Designing a minibinder for the glycerol operon regulatory protein

The target is the glycerol operon regulatory protein: MATTGTGSAQLTAVPPQPRSPAPTAPASTTTLIGSVQRAVRLLETVAGHDYGAPAKQLARETGLALPTTYHLLRTLVHEGYLRRDKGLFFLGRRQRG

The starting binder, our first template, is: SISEEIEDIAFQMTIVKLLMIGIQYRLQQGNLSPEERAELQRRKRRFERKFDRLKARLAAAAA

All structures and binding effects described here are computed predictions, and none has been measured.

What happens with the binder edits Phe47Leu/Ala59Lys, when Phe47 in helix 2 rests against target Ala47 and Ala59 has no lasting contact? The pair is predicted to improve binding greatly and becomes the template. The binder shifts: Leu47 meets target Glu44, while binder Arg26 gives up a salt bridge to that residue but escapes the like charge of target Arg41. The smaller leucine may allow better seating, though neither edit is tested alone.

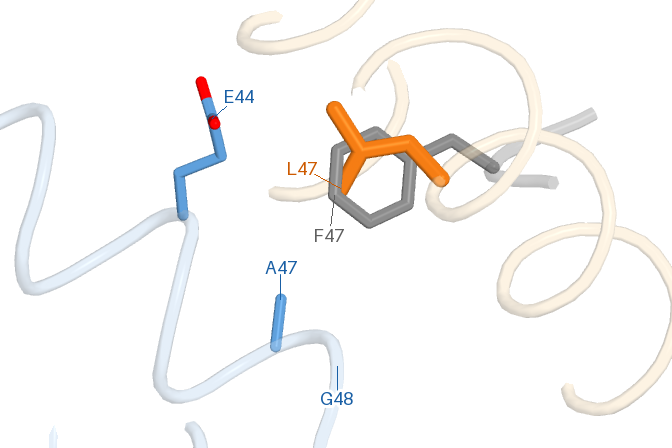
Phe47Leu near target Glu44, Ala47 and Gly48, with the old side chain gray, the new one orange and target residues blue. Here and below, any dashes link polar atoms that lie close in one sampled model; some don't hold up in repeat predictions, and the text doesn't count them.

How does Leu19Ser/Lys50His fare, given that Leu19 in helix 1 touches target Leu43 and Glu44, and Lys50 in helix 2 bonds to target Asp50 and the Ala47 backbone? It is predicted to impair binding severely. Ser19 reaches only Glu44, and His50 keeps the backbone hydrogen bond without the salt bridge. Losing a hydrophobic contact and a charge pair probably explains the result.

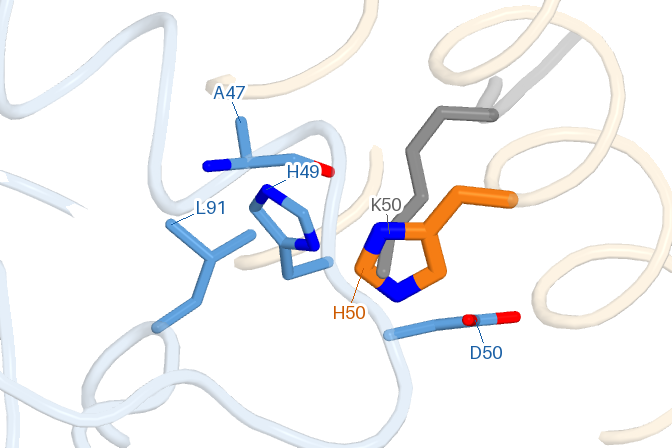
Lys50His beside target Ala47, His49 and Asp50.

Asp8 in helix 1 forms a salt bridge with target Arg93, as Lys50 does with target Asp50, so what does Asp8Met/Lys50Tyr do? A large impairment of binding is predicted. The binder cannot be placed reliably, perhaps because each helix loses a charge that helps position it.

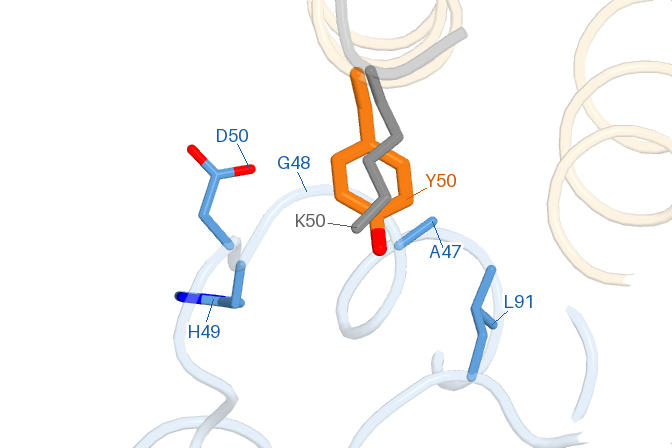
Lys50Tyr with target Ala47, Gly48 and Asp50.

What follows from Ser1Asp/Phe11Glu, where Ser1 has no stable partner and Phe11 in helix 1 lies against target Gly92 and Arg93? These edits are predicted to impair binding sharply. No dependable pose emerges. Glutamate might seem suited to a nearby arginine, but it probably cannot replace the broad packing surface of a ring.

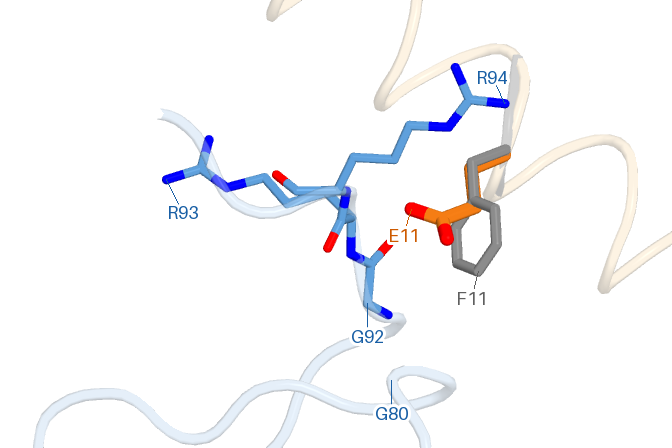
Phe11Glu overlaid on the template's pose, near target Gly80, Gly92, Arg93 and Arg94.

In helix 2, Arg46 hydrogen-bonds to the backbone of target Gly48, and Lys50 holds target Ala47 and Asp50. What comes of Arg46Asp/Lys50Leu? Binding is predicted to be greatly impaired. Asp46 makes no steady contact, and Leu50 merely leans on Ala47. Neither side chain can donate the lost hydrogen bonds or pair with Asp50, which likely accounts for the cost.

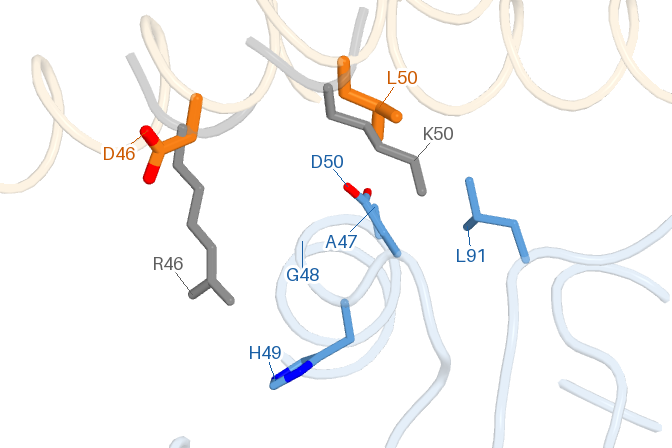
Arg46Asp/Lys50Leu near target Ala47, Gly48 and Asp50.

What about Glu4Lys/Arg43Tyr, which replaces the salt-bridge partners of target Arg96 and Glu44, respectively? This trial is predicted to impair binding heavily, and the binder's position becomes uncertain. Removing the like charge near target Arg41 apparently cannot make up for losing two charge pairs, and Lys4 may also repel Arg96.

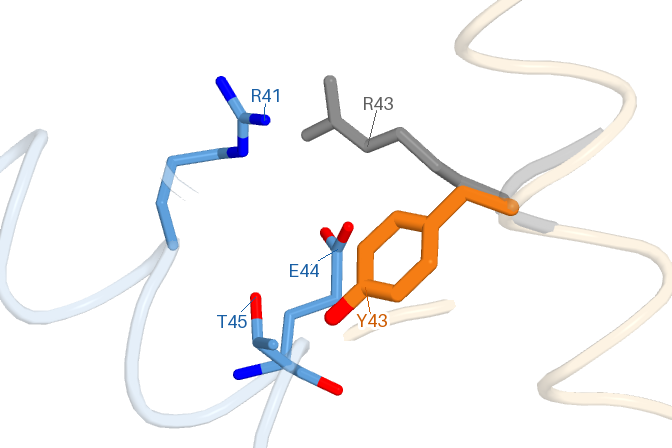
Arg43Tyr overlaid on the template's pose, beside target Arg41, Glu44 and Thr45.

Leu19 covers target Leu43 and Glu44, while Arg46 bonds to target Gly48. How does the design respond to Leu19Gly/Arg46Ile? The prediction is strongly impaired binding. Gly19 only grazes Glu44, and Ile46 touches Gly48 without a hydrogen bond. Binder Arg43 also loses its salt bridge, and Lys50 its backbone bond. Glycine removes packing surface and may loosen helix 1.

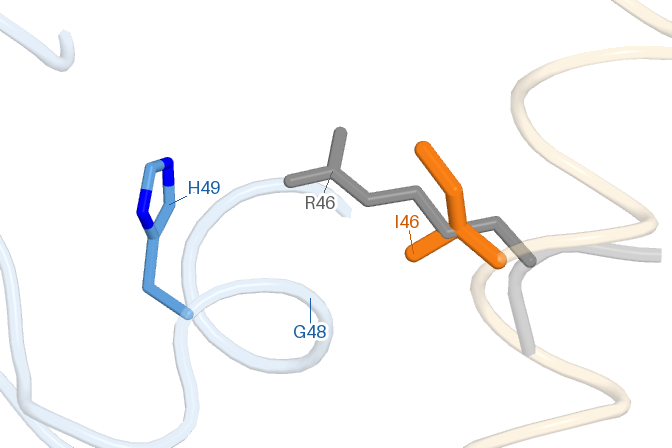
Arg46Ile next to target Gly48 and His49.

What is the effect of Ile15Leu/Lys50Leu, with Ile15 in helix 1 nestled against target Leu43 and Tyr81, and Lys50 paired with target Asp50? The edits are predicted to impair binding substantially, leaving no trustworthy pose. Every Lys50 replacement so far accompanies a large loss, suggesting that its charge matters. The effect of reshaping position 15 cannot be separated out.

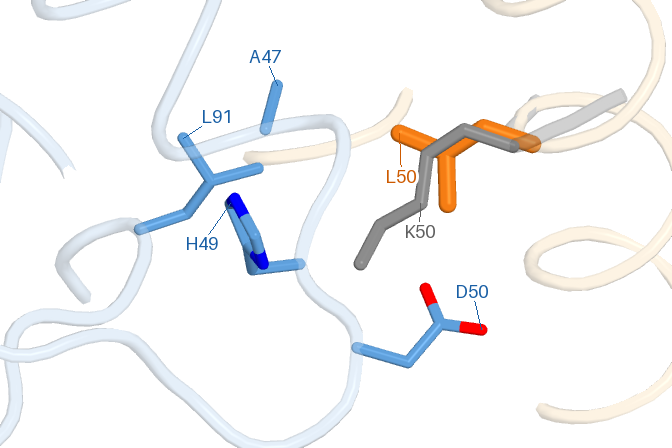
Lys50Leu overlaid on the template's pose, near target Ala47 and Asp50.

Neither Gln29 in helix 1 nor Glu39 in helix 2 steadily touches the target, so what does Gln29Asn/Glu39Ser bring? It is predicted to improve binding, and both edits join the template. The new residues also lack steady contacts. Elsewhere, binder Glu7 gains a salt bridge to target Arg96, and binder Asp8 trades its bridge to target Arg93 for a hydrogen bond to the Arg94 backbone. The same changes occur in losing trials, so the contacts do not explain the gain.

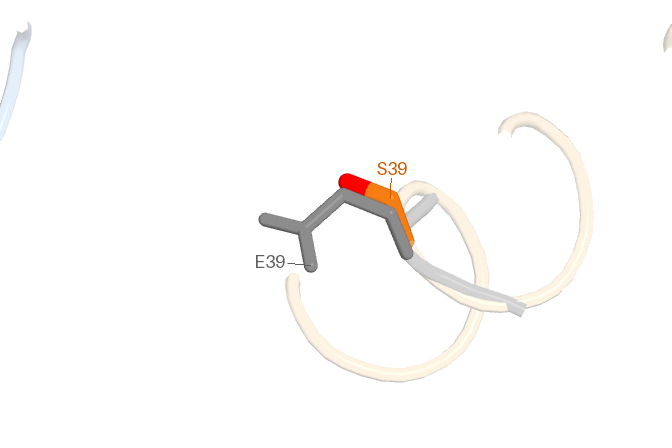
Glu39Ser, with no target residue near enough to draw.

Glu4 now contacts target Arg96, including through a backbone hydrogen bond, and Phe11 spans target Gly92, Arg93 and Arg94. Where does Glu4Ser/Phe11Asp lead? Predicted binding is severely impaired, and the binder finds no convincing placement. As with glutamate, an acid at position 11 seems a poor substitute for the ring, although losing Glu4 may contribute.

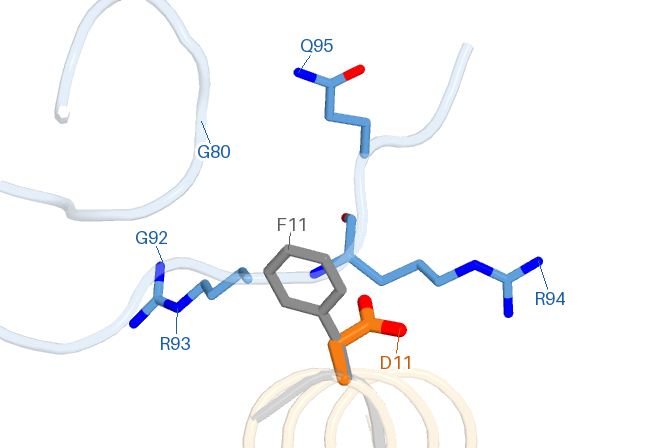
Phe11Asp overlaid on the template's pose, near target Gly92, Arg93 and Arg94.

What does Leu19Ile/Arg53Trp do, when Leu19 sits on target Leu43 and Glu44, and Arg53 in helix 2 forms a salt bridge with target Asp50? The pair is predicted to impair binding. Ile19 keeps both neighbors, while Trp53 touches target Asp50 and Tyr51. The added packing probably fails to repay the lost salt bridge, though isoleucine's branching could also matter.

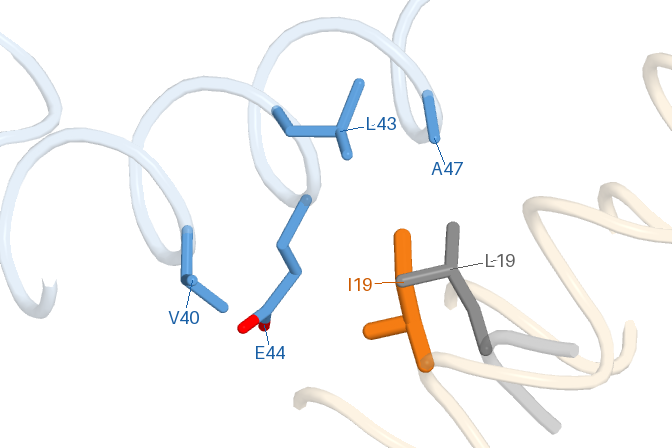
Leu19Ile among target Val40, Leu43, Glu44 and Ala47.

How does Phe11Leu/Arg53Met turn out, replacing the ring along target Gly92 to Arg94 and a charged partner of target Asp50? It is predicted to impair binding greatly. Leu11 only brushes target Gly80 and Arg93, Met53 touches Asp50 without a salt bridge, and binder Glu4 and Glu7 let go of target Arg96. Hydrophobicity alone seems insufficient at one or both sites.

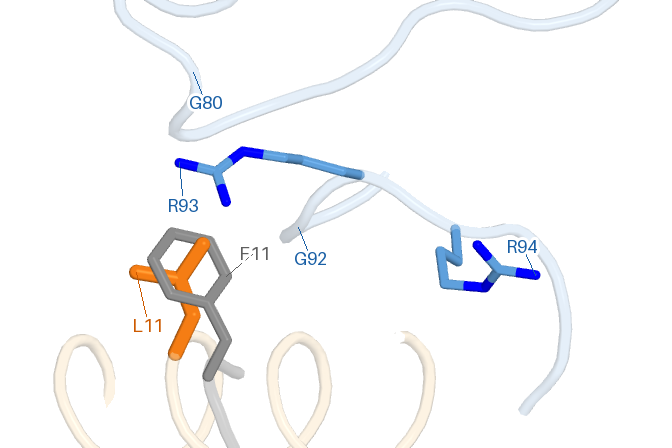
Phe11Leu beside target Gly80, Gly92, Arg93 and Arg94.

And what of Phe11Val/Arg53Met, starting from those same contacts? Again, a large impairment of binding is predicted. Val11 reaches only target Arg93, and Met53 offers target Asp50 no charge. Valine is probably too small to cover the loop, but both trials include Arg53Met, so the blame cannot be divided.

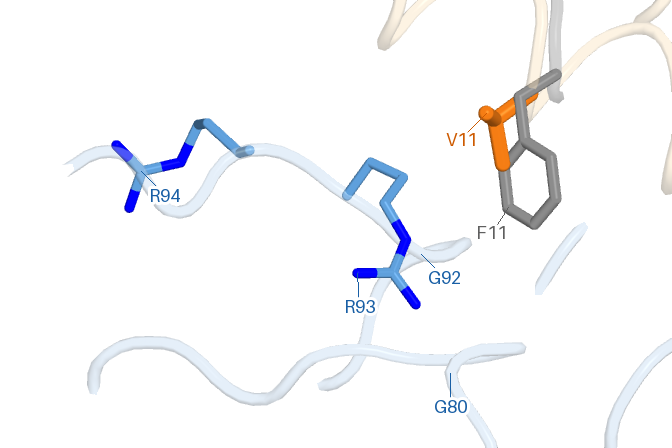
Phe11Val beside target Gly80, Gly92, Arg93 and Arg94.

Gln12 in helix 1 touches target Leu91 and hydrogen-bonds to the Gly92 backbone, much as Arg46 bonds to target Gly48. What results from Gln12Leu/Arg46Thr? Together they are predicted to impair binding sharply. Leu12 still meets Leu91 and Thr46 just reaches Gly48, but both hydrogen bonds vanish. These backbone sites appear to favor polar side chains with enough reach.

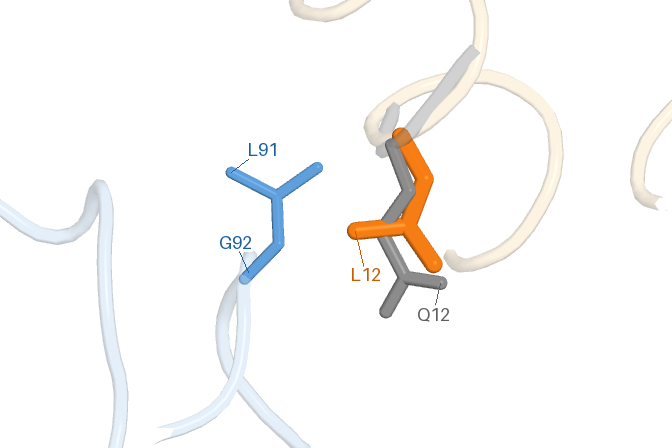
Gln12Leu next to target Leu91 and Gly92.

What happens with Ile2Val/Phe11Tyr in helix 1, where Ile2 has no regular contact and Phe11 lies along target Gly92 to Arg94? Binding is predicted to improve, and this design becomes the template. Val2 stays uninvolved, while Tyr11 keeps the ring's contacts and adds a hydrogen bond to the backbone of target Gly80. That bond is the likeliest reason, although the edit is not tested alone.

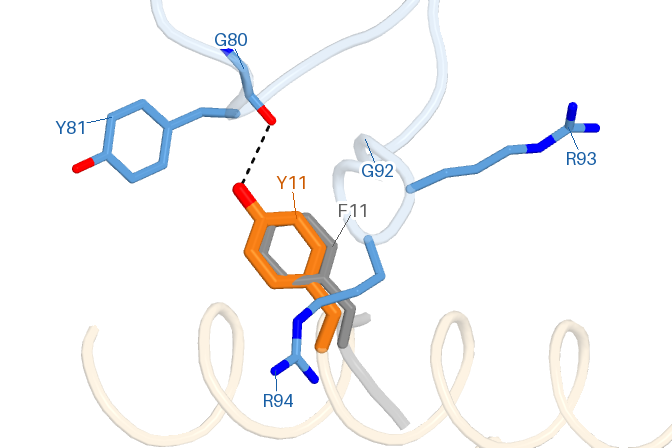
Phe11Tyr with target Gly80, Tyr81, Gly92, Arg93 and Arg94.

What does Lys17Ala/Gln28Asn change, given that neither helix 1 residue holds a target contact? It is predicted to impair binding, so the template stays. The replacements make no lasting contacts either, but binder Lys50 loses its hydrogen bond to target Ala47. The effect is presumably indirect, and its cause is unclear.

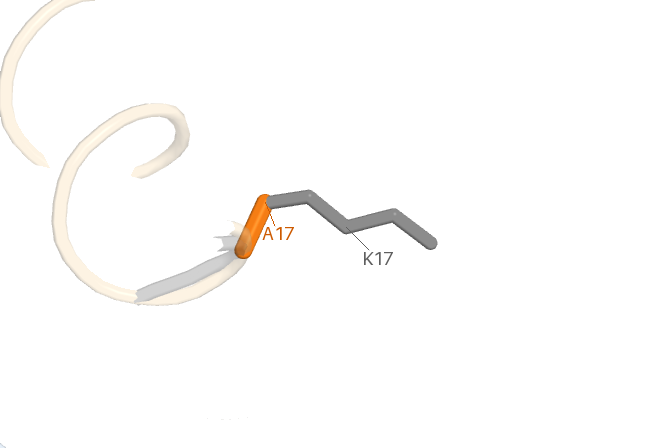
Lys17Ala, with the old binder overlaid on the new pose and no target residue close enough to show.

The best design carries Ile2Val/Phe11Tyr/Gln29Asn/Glu39Ser/Phe47Leu/Ala59Lys and is predicted to bind far better than the start: SVSEEIEDIAYQMTIVKLLMIGIQYRLQNGNLSPEERASLQRRKRRLERKFDRLKARLKAAAA

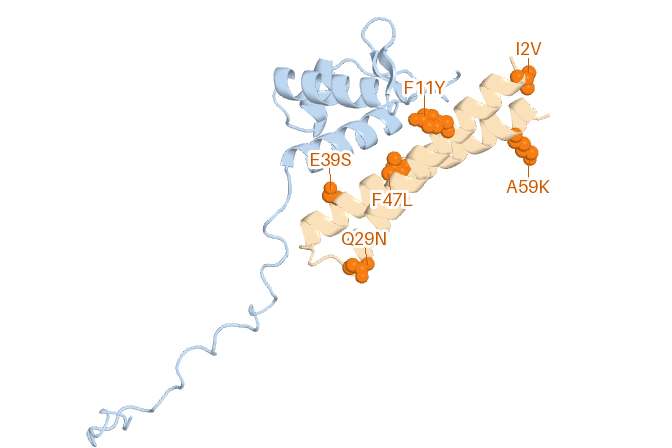
The final complex, with the target pale blue, the binder pale orange and side chains that differ from the start as orange spheres.

On binder helix 1, the predictions favor acidic residues at 4, 7 and 8 facing the target's arginine-rich loop, and an aromatic ring at 11, preferably tyrosine for its bond to target Gly80. They also favor glutamine at 12 for the target's Gly92 backbone, with hydrophobic Ile15 and Leu19 over target Leu43.

On helix 2, they favor leucine at 47 among long, positive side chains: Arg43 for target Glu44, Arg46 for the target's Gly48 backbone, and Lys50 and Arg53 for target Asp50. They argue against acidic or aliphatic residues at 11, tiny ones at 19, and trading salt bridges or backbone hydrogen bonds for packing alone. Because every trial pairs two edits, each preference remains an inference.